Engineer: The target is a bacterial VOC domain-containing protein, with this sequence: MPHHSRLSTLVLDCHVDDLQPALEFWSAALGKPVATPDEDGDGRYGVLATDEDEPIILLQKVEHESRVHLDIESDDIDAEADRLERLGARKVAFVKRWWVMEAPTGHRFCVVRPQRERFGSHLNRWD

The starting minibinder is: SKFEEEEAIMRRESRKLFRKIIRRMRKKGIEVTEEALKKFAKLFAETFRFFYFNGLQGIPTVEAANLSEEEYMEKIEKRLTRMAENFFRSQ

Structure prediction before any mutation:
Amino acid sequence: MPHHSRLSTLVLDCHVDDLQPALEFWSAALGKPVATPDEDGDGRYGVLATDEDEPIILLQKVEHESRVHLDIESDDIDAEADRLERLGARKVAFVKRWWVMEAPTGHRFCVVRPQRERFGSHLNRWD
Amino acid sequence: SKFEEEEAIMRRESRKLFRKIIRRMRKKGIEVTEEALKKFAKLFAETFRFFYFNGLQGIPTVEAANLSEEEYMEKIEKRLTRMAENFFRSQ
């Protein structure tokens, strides 16, 4: 059965005391407004508004060095995880409803179900 | 299919939690107008879907893996309750 994938989310892991200045900087730098106010009230997470055919851009507070990671979304996360394994990635864990993977470059990333109700444009198709 | 079943479960849980949280807002005396409710329902559904299928941001993968499903869903509920309070108090 064919399945599809695309870049889902770019996650900015921010080693900061206060996420709000980071949200303001990245919002201004990328020209993308903050999608929601500080909805959870604890200030550890924020999302920038992007178009349906763009990745989600998410900021979060972290305890480790600041870095960027990405997630892949797929309509068949098991088939996609298997495909990525054949490319040299390693399955680290299945957590709740998503795969945690490690690329041969040492980068951790997730394979997740689609974030938007419409799976959007620019999908990779894999047979 | 497994994916269709998981989608149905997610939507059911989302609706259940939405109703629970709105009931709590009203019990606390927070005003919930029909206009605000319509705007919030879409935001809620999108955010619940993200937390359910992609994870709670700010929680390391190791910590999430050690939570029971019940504990994980309780963390989702806490976050969405705070989101609801902030949304409706700002209306």

How does it sit?

Analyst: The structures and binding effects here are all computed predictions, with none measured. Binder helix 2 lies across target Y45, L58 and V112 to Q115, while helix 1 reaches target D78 and R113. Helices 3 and 4 flank target V95 to W98, and helix 4 extends to the target's acidic loop around D40. Each design is compared with the reference, the best one so far.

Engineer: Binder loop residue L67 hydrogen-bonds through its backbone to target K96. Is it true that L67R would impair recognition?

Analyst: No, predicted recognition stays steady, and the reference stands. Arginine keeps that bond, probably because it needs no particular side chain, though binder Q57 loses contact with target L58.

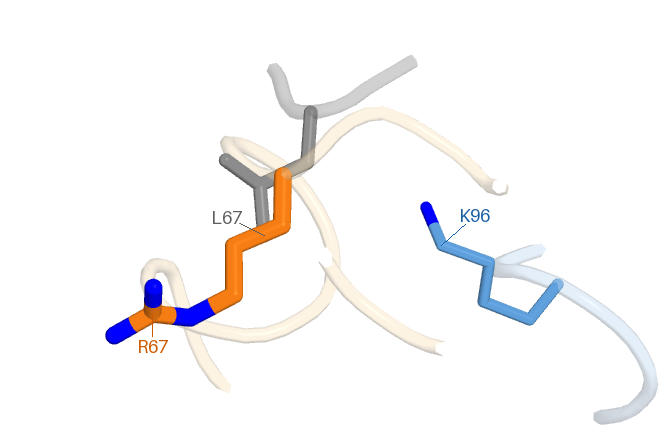
L67R beside target K96, with the old side chain gray, the new one orange and the target blue. Throughout, dashed lines are the polar contacts of just the one model drawn; the text follows the consensus of the predictions, so the two can differ.

Engineer: E69, on binder helix 4, forms a salt bridge with target R97. Does E69V weaken predicted binding?

Analyst: Yes, greatly, and no reliable pose emerges. Valine is short and uncharged, so losing the bridge is the likely cause.

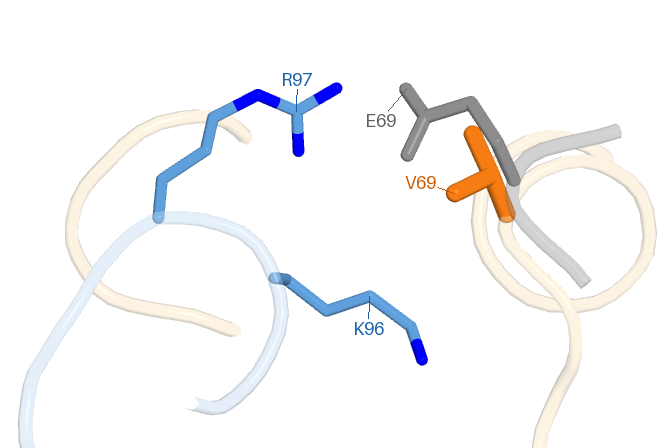
E69V with target K96 and R97.

Engineer: Binder L43 grazes target T36, E69 pairs with target R97, and R82 rests against target D40. How does predicted affinity change with L43H, E69H and R82E?

Analyst: It falls, and the binder's placement becomes uncertain. Histidine may not sustain the bridge, and glutamate may repel the acidic loop, but the swaps' effects cannot be separated.

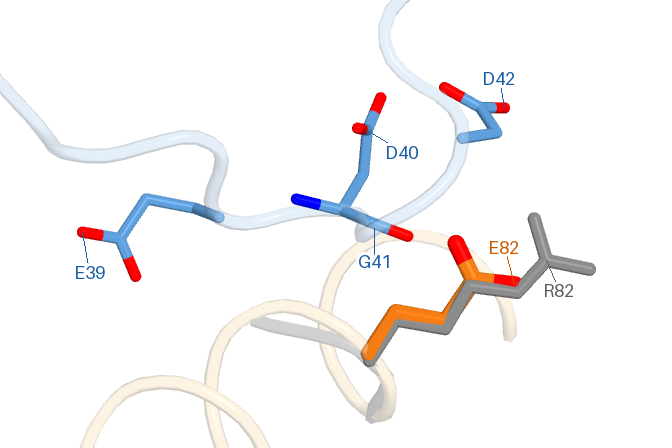
R82E overlaid on the earlier pose, with target E39 to D42.

Engineer: F50, on binder helix 2, lies against target L58 and Q115. Does F50S hurt binding?

Analyst: Yes, predicted binding suffers badly, with no dependable pose. A small polar serine probably cannot replace the ring's hydrophobic contact.

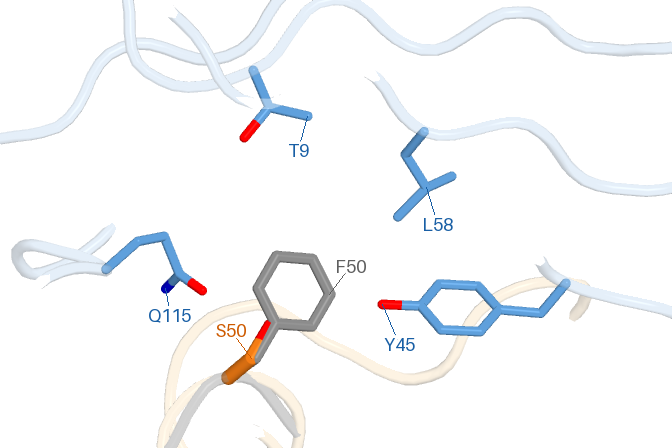
F50S overlaid on the earlier pose, with target Y45, L58 and Q115.

Engineer: The backbone of binder loop residue G58 hydrogen-bonds to target Q60. Would G58E be expected to raise or lower binding?

Analyst: Neither, most likely, so the reference stays. Glutamate finds no lasting partner, which suggests that the original bond contributes little.

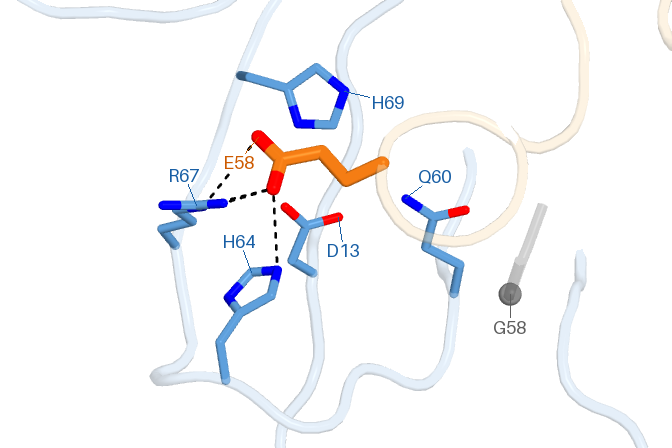
G58E near target D13, Q60 and H64, with the old binder overlaid on the new pose.

Engineer: Returning to the binder's bridge with target R97, would E69Y make binding worse or better?

Analyst: Far worse, by prediction, and the pose is unresolved. Both a large aromatic and a small valine fare poorly here, pointing to a need for the negative charge.

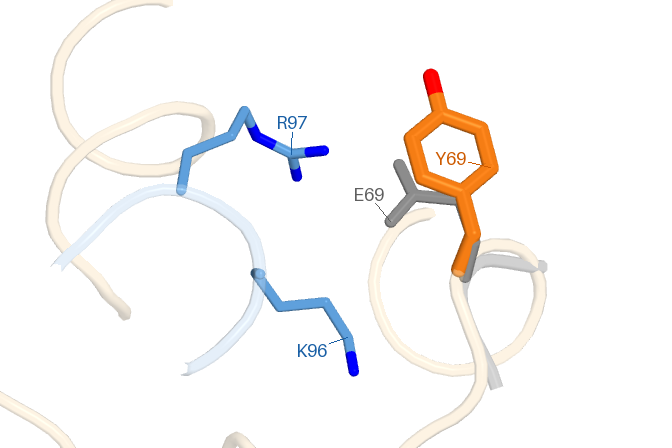
E69Y overlaid on the earlier pose, with target K96 and R97.

Engineer: Binder Y52 meets target R97 through packing and a backbone hydrogen bond, S68 brushes target K96, and R82 touches target D40. Y52G, S68Q and R82K together would impair recognition: true or false?

Analyst: True, predicted recognition is severely impaired, leaving no trustworthy pose. Glycine removes the ring and may loosen helix 2, although the other swaps could contribute.

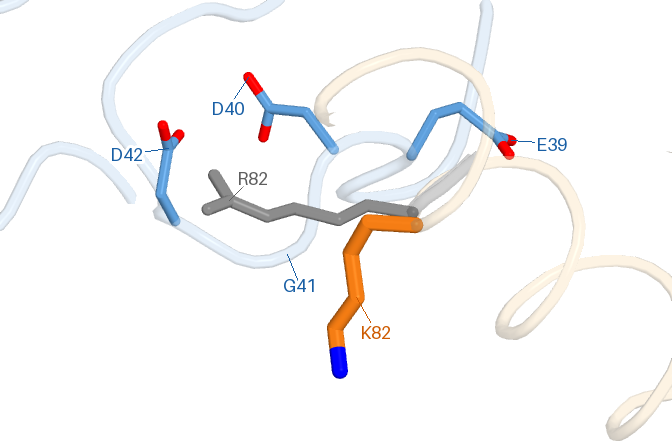
R82K overlaid on the earlier pose, with target E39 to D42.

Engineer: F53, on binder helix 2, presses against target R97 and R113. Does F53S weaken binding?

Analyst: No, it strengthens predicted binding, and this design becomes the reference. Serine only skims those arginines and target W98, V112 and Q115. Binder E6 now meets target R113 in place of binder F3, and binder A64 reaches target W98, while the bond from binder G58 disappears. The bulky ring may have kept its neighbors from settling.

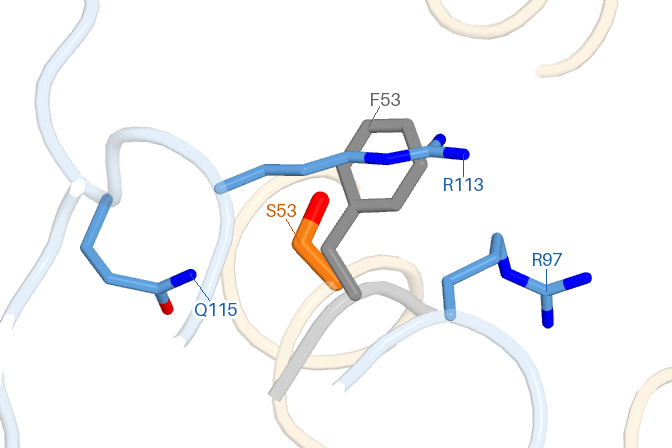
F53S with target R97, R113 and Q115.

Engineer: In this reference, binder E6, R11 and E69 form salt bridges with target R113, E117 and R97, respectively. What do E6D, R11M and E69I do to predicted affinity?

Analyst: It falls sharply, and the binder cannot be placed with confidence. Aspartate shortens the reach, and the other swaps remove charges. The earlier results at binder position 69 suggest that E69I could be enough to explain it.

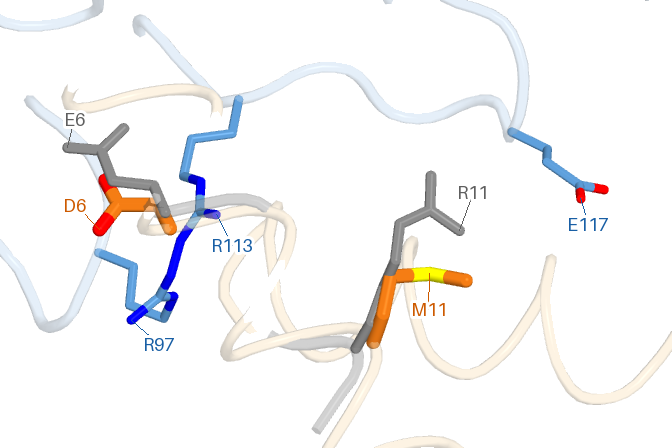
E6D and R11M with target R97, R113 and E117.

Engineer: F3, on binder helix 1, sits against target D75 and P114, while binder K39 and E85 have no stable contacts. Do F3D, K39R and E85L hurt binding?

Analyst: Yes, the predicted loss is large. None of the new side chains holds the target, and the pose shifts. Binder K2 and E6 lose their bridges, while F50 gains contact with target P114, R116 and E117. Aspartate near target D75 may push helix 1 away, though that swap is not isolated.

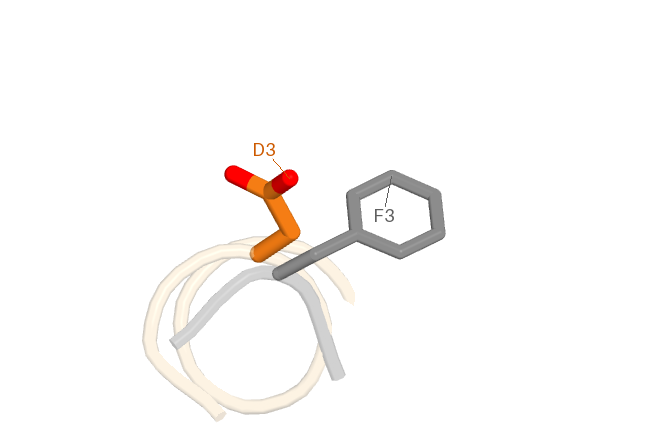
F3D, with the old binder overlaid on the new pose.

Engineer: T47, on binder helix 2, has no regular partner. Would T47R be expected to raise or lower binding?

Analyst: Lower it, most likely. Arginine bridges to target E117 in a shifted pose. Helix 2 gains contacts with target R113 and R116, but binder K2 and F3 lose theirs, apparently a poor trade.

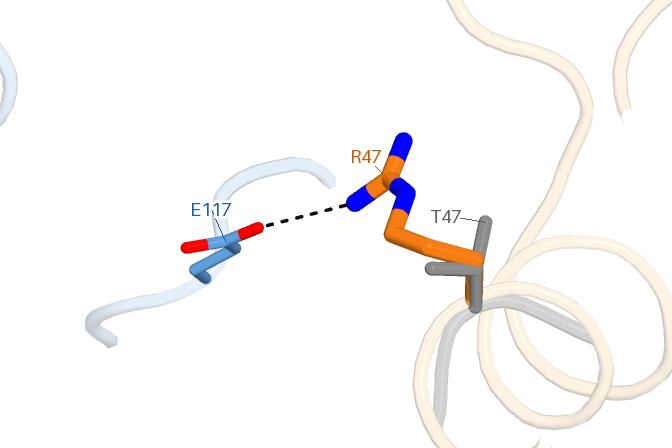
T47R with target E117, the old binder overlaid on the new pose.

Engineer: A64, on binder helix 3, touches target W98 and makes a backbone hydrogen bond to target K96. Would A64I make binding worse or better?

Analyst: Better, in the prediction, so it joins F53S in the reference. Isoleucine keeps the bond and nestles against target V95, K96 and W98. Covering more of this nonpolar patch seems to outweigh binder F50's lost contacts with target L58 and Q115.

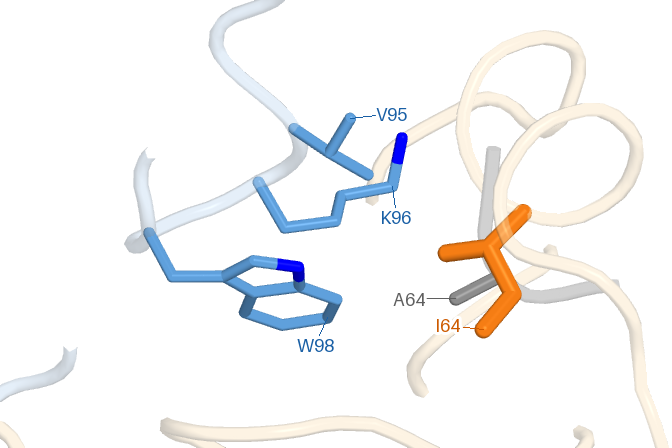
A64I with target V95, K96 and W98.

Engineer: Binder loop residue Q57 leans on target Y45 and L58. Is it true that Q57K would impair recognition?

Analyst: Yes, predicted recognition is greatly impaired. The binder adopts a different pose, with lysine making no persistent contact. A charge may be harder to accommodate than a neutral amide on that largely hydrophobic surface.

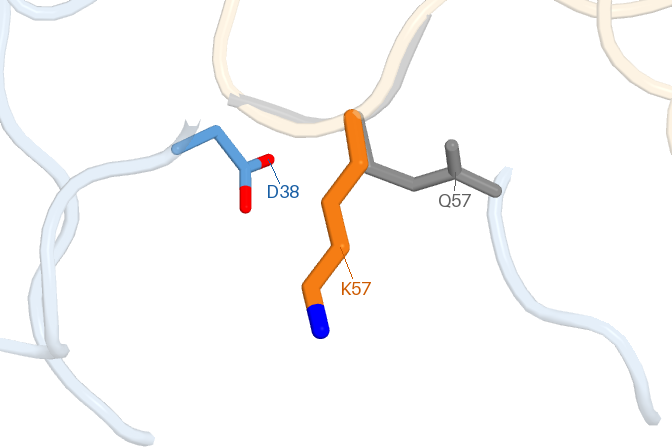
Q57K with target D38, the old binder overlaid on the new pose.

Engineer: Binder F3 touches target D75 and P114, E6 pairs with target R113, and R82 hydrogen-bonds to the backbone of target D40. Do F3M, E6A and R82M weaken predicted binding?

Analyst: Yes, by a wide margin. The binder sits differently, and none of the replacements engages the target steadily. Giving up contacts on helices 1 and 4 at once is a plausible cause.

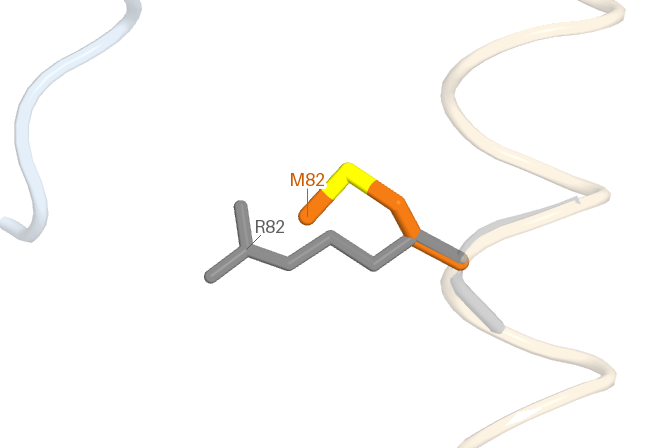
R82M, with the old binder overlaid on the new pose.

Engineer: Take binder F3 and E6 again, with those same partners, plus Y52 against target R97. How does predicted affinity respond to F3N, E6L and Y52E?

Analyst: It drops steeply, and the pose changes. Binder E52 keeps the backbone bond and adds a salt bridge to target R97, but binder N3 and L6 are disengaged. The new bridge apparently cannot offset what the swaps remove.

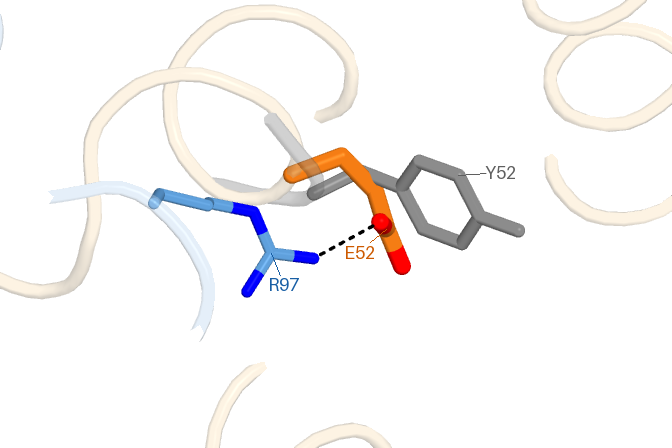
Y52E with target R97, the old binder overlaid on the new pose.

Engineer: On the reference's helix 2, T47 lacks a steady partner, F50 now touches target I56, and N54 touches target V112. Do T47R, F50M and N54S hurt binding?

Analyst: No, they help predicted binding, and this design becomes the reference. Arginine bridges to target E39 and lies against target V47. Methionine retains target I56, and serine retains target V112 while hydrogen-bonding to target Q115. Binder G58 also regains its bond to target Q60. T47R alone is unfavorable in an earlier reference, so slimmer neighbors may let it reach a different partner, but no single swap can take the credit.

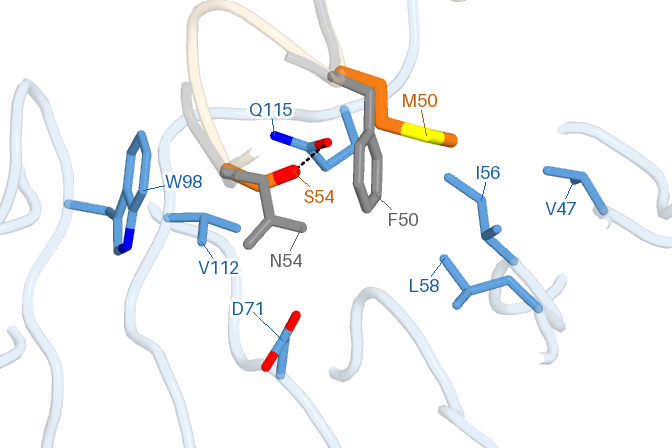
N54S and F50M with target residues including V47, I56, V112 and Q115.

Engineer: Binder G55 lightly touches target W98, L67's backbone bonds to target K96, and R82 meets target D40 and G41. Would G55I, L67P and R82K be expected to raise or lower binding?

Analyst: Lower it greatly, most likely, and no convincing pose appears. Isoleucine and proline could distort the binder's loops, and lysine lacks arginine's hydrogen-bonding geometry, but the contacts cannot settle which matters.

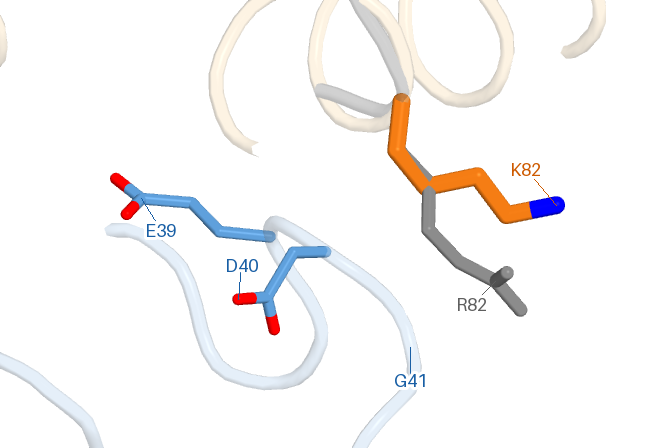
R82K overlaid on the earlier pose, with target E39, D40 and G41.

Engineer: Which design comes out best overall?

Analyst: The one carrying T47R, F50M, F53S, N54S and A64I. It is predicted to bind far better than the start, with a confidently modelled interface. Its sequence is: SKFEEEEAIMRRESRKLFRKIIRRMRKKGIEVTEEALKKFAKLFAERFRMFYSSGLQGIPTVEIANLSEEEYMEKIEKRLTRMAENFFRSQ

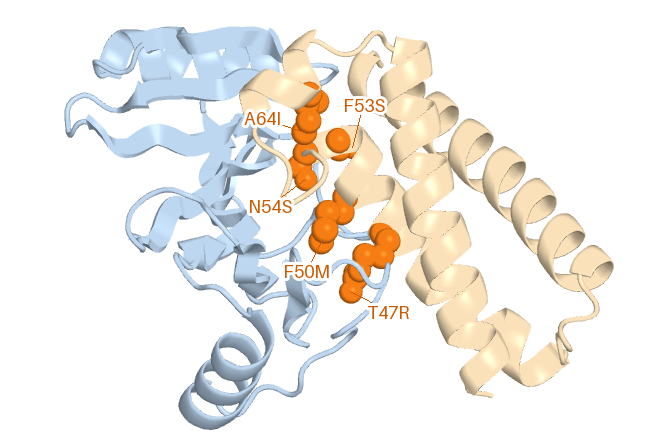
The final complex, with the target pale blue, the binder pale orange and side chains that differ from the start as orange spheres.

Engineer: What does this target want from a binder?

Analyst: The predictions favor hydrophobic contacts surrounded by matched charges. Single swaps support glutamate at binder position 69 facing target R97, isoleucine at 64 against target V95 and W98, neutral glutamine at 57, and a small side chain at 53. Binder position 50 appears to need a sizeable hydrophobic residue, and methionine there does well alongside R47 and S54.

Combined swaps give weaker support for keeping the binder's aromatic F3 and Y52, E6 opposite target R113, and R82 at the acidic loop. The predictions disfavor removing the charge at binder position 69, putting serine at 50 or lysine at 57, and gaining a salt bridge at the cost of helix 1's hold on the target.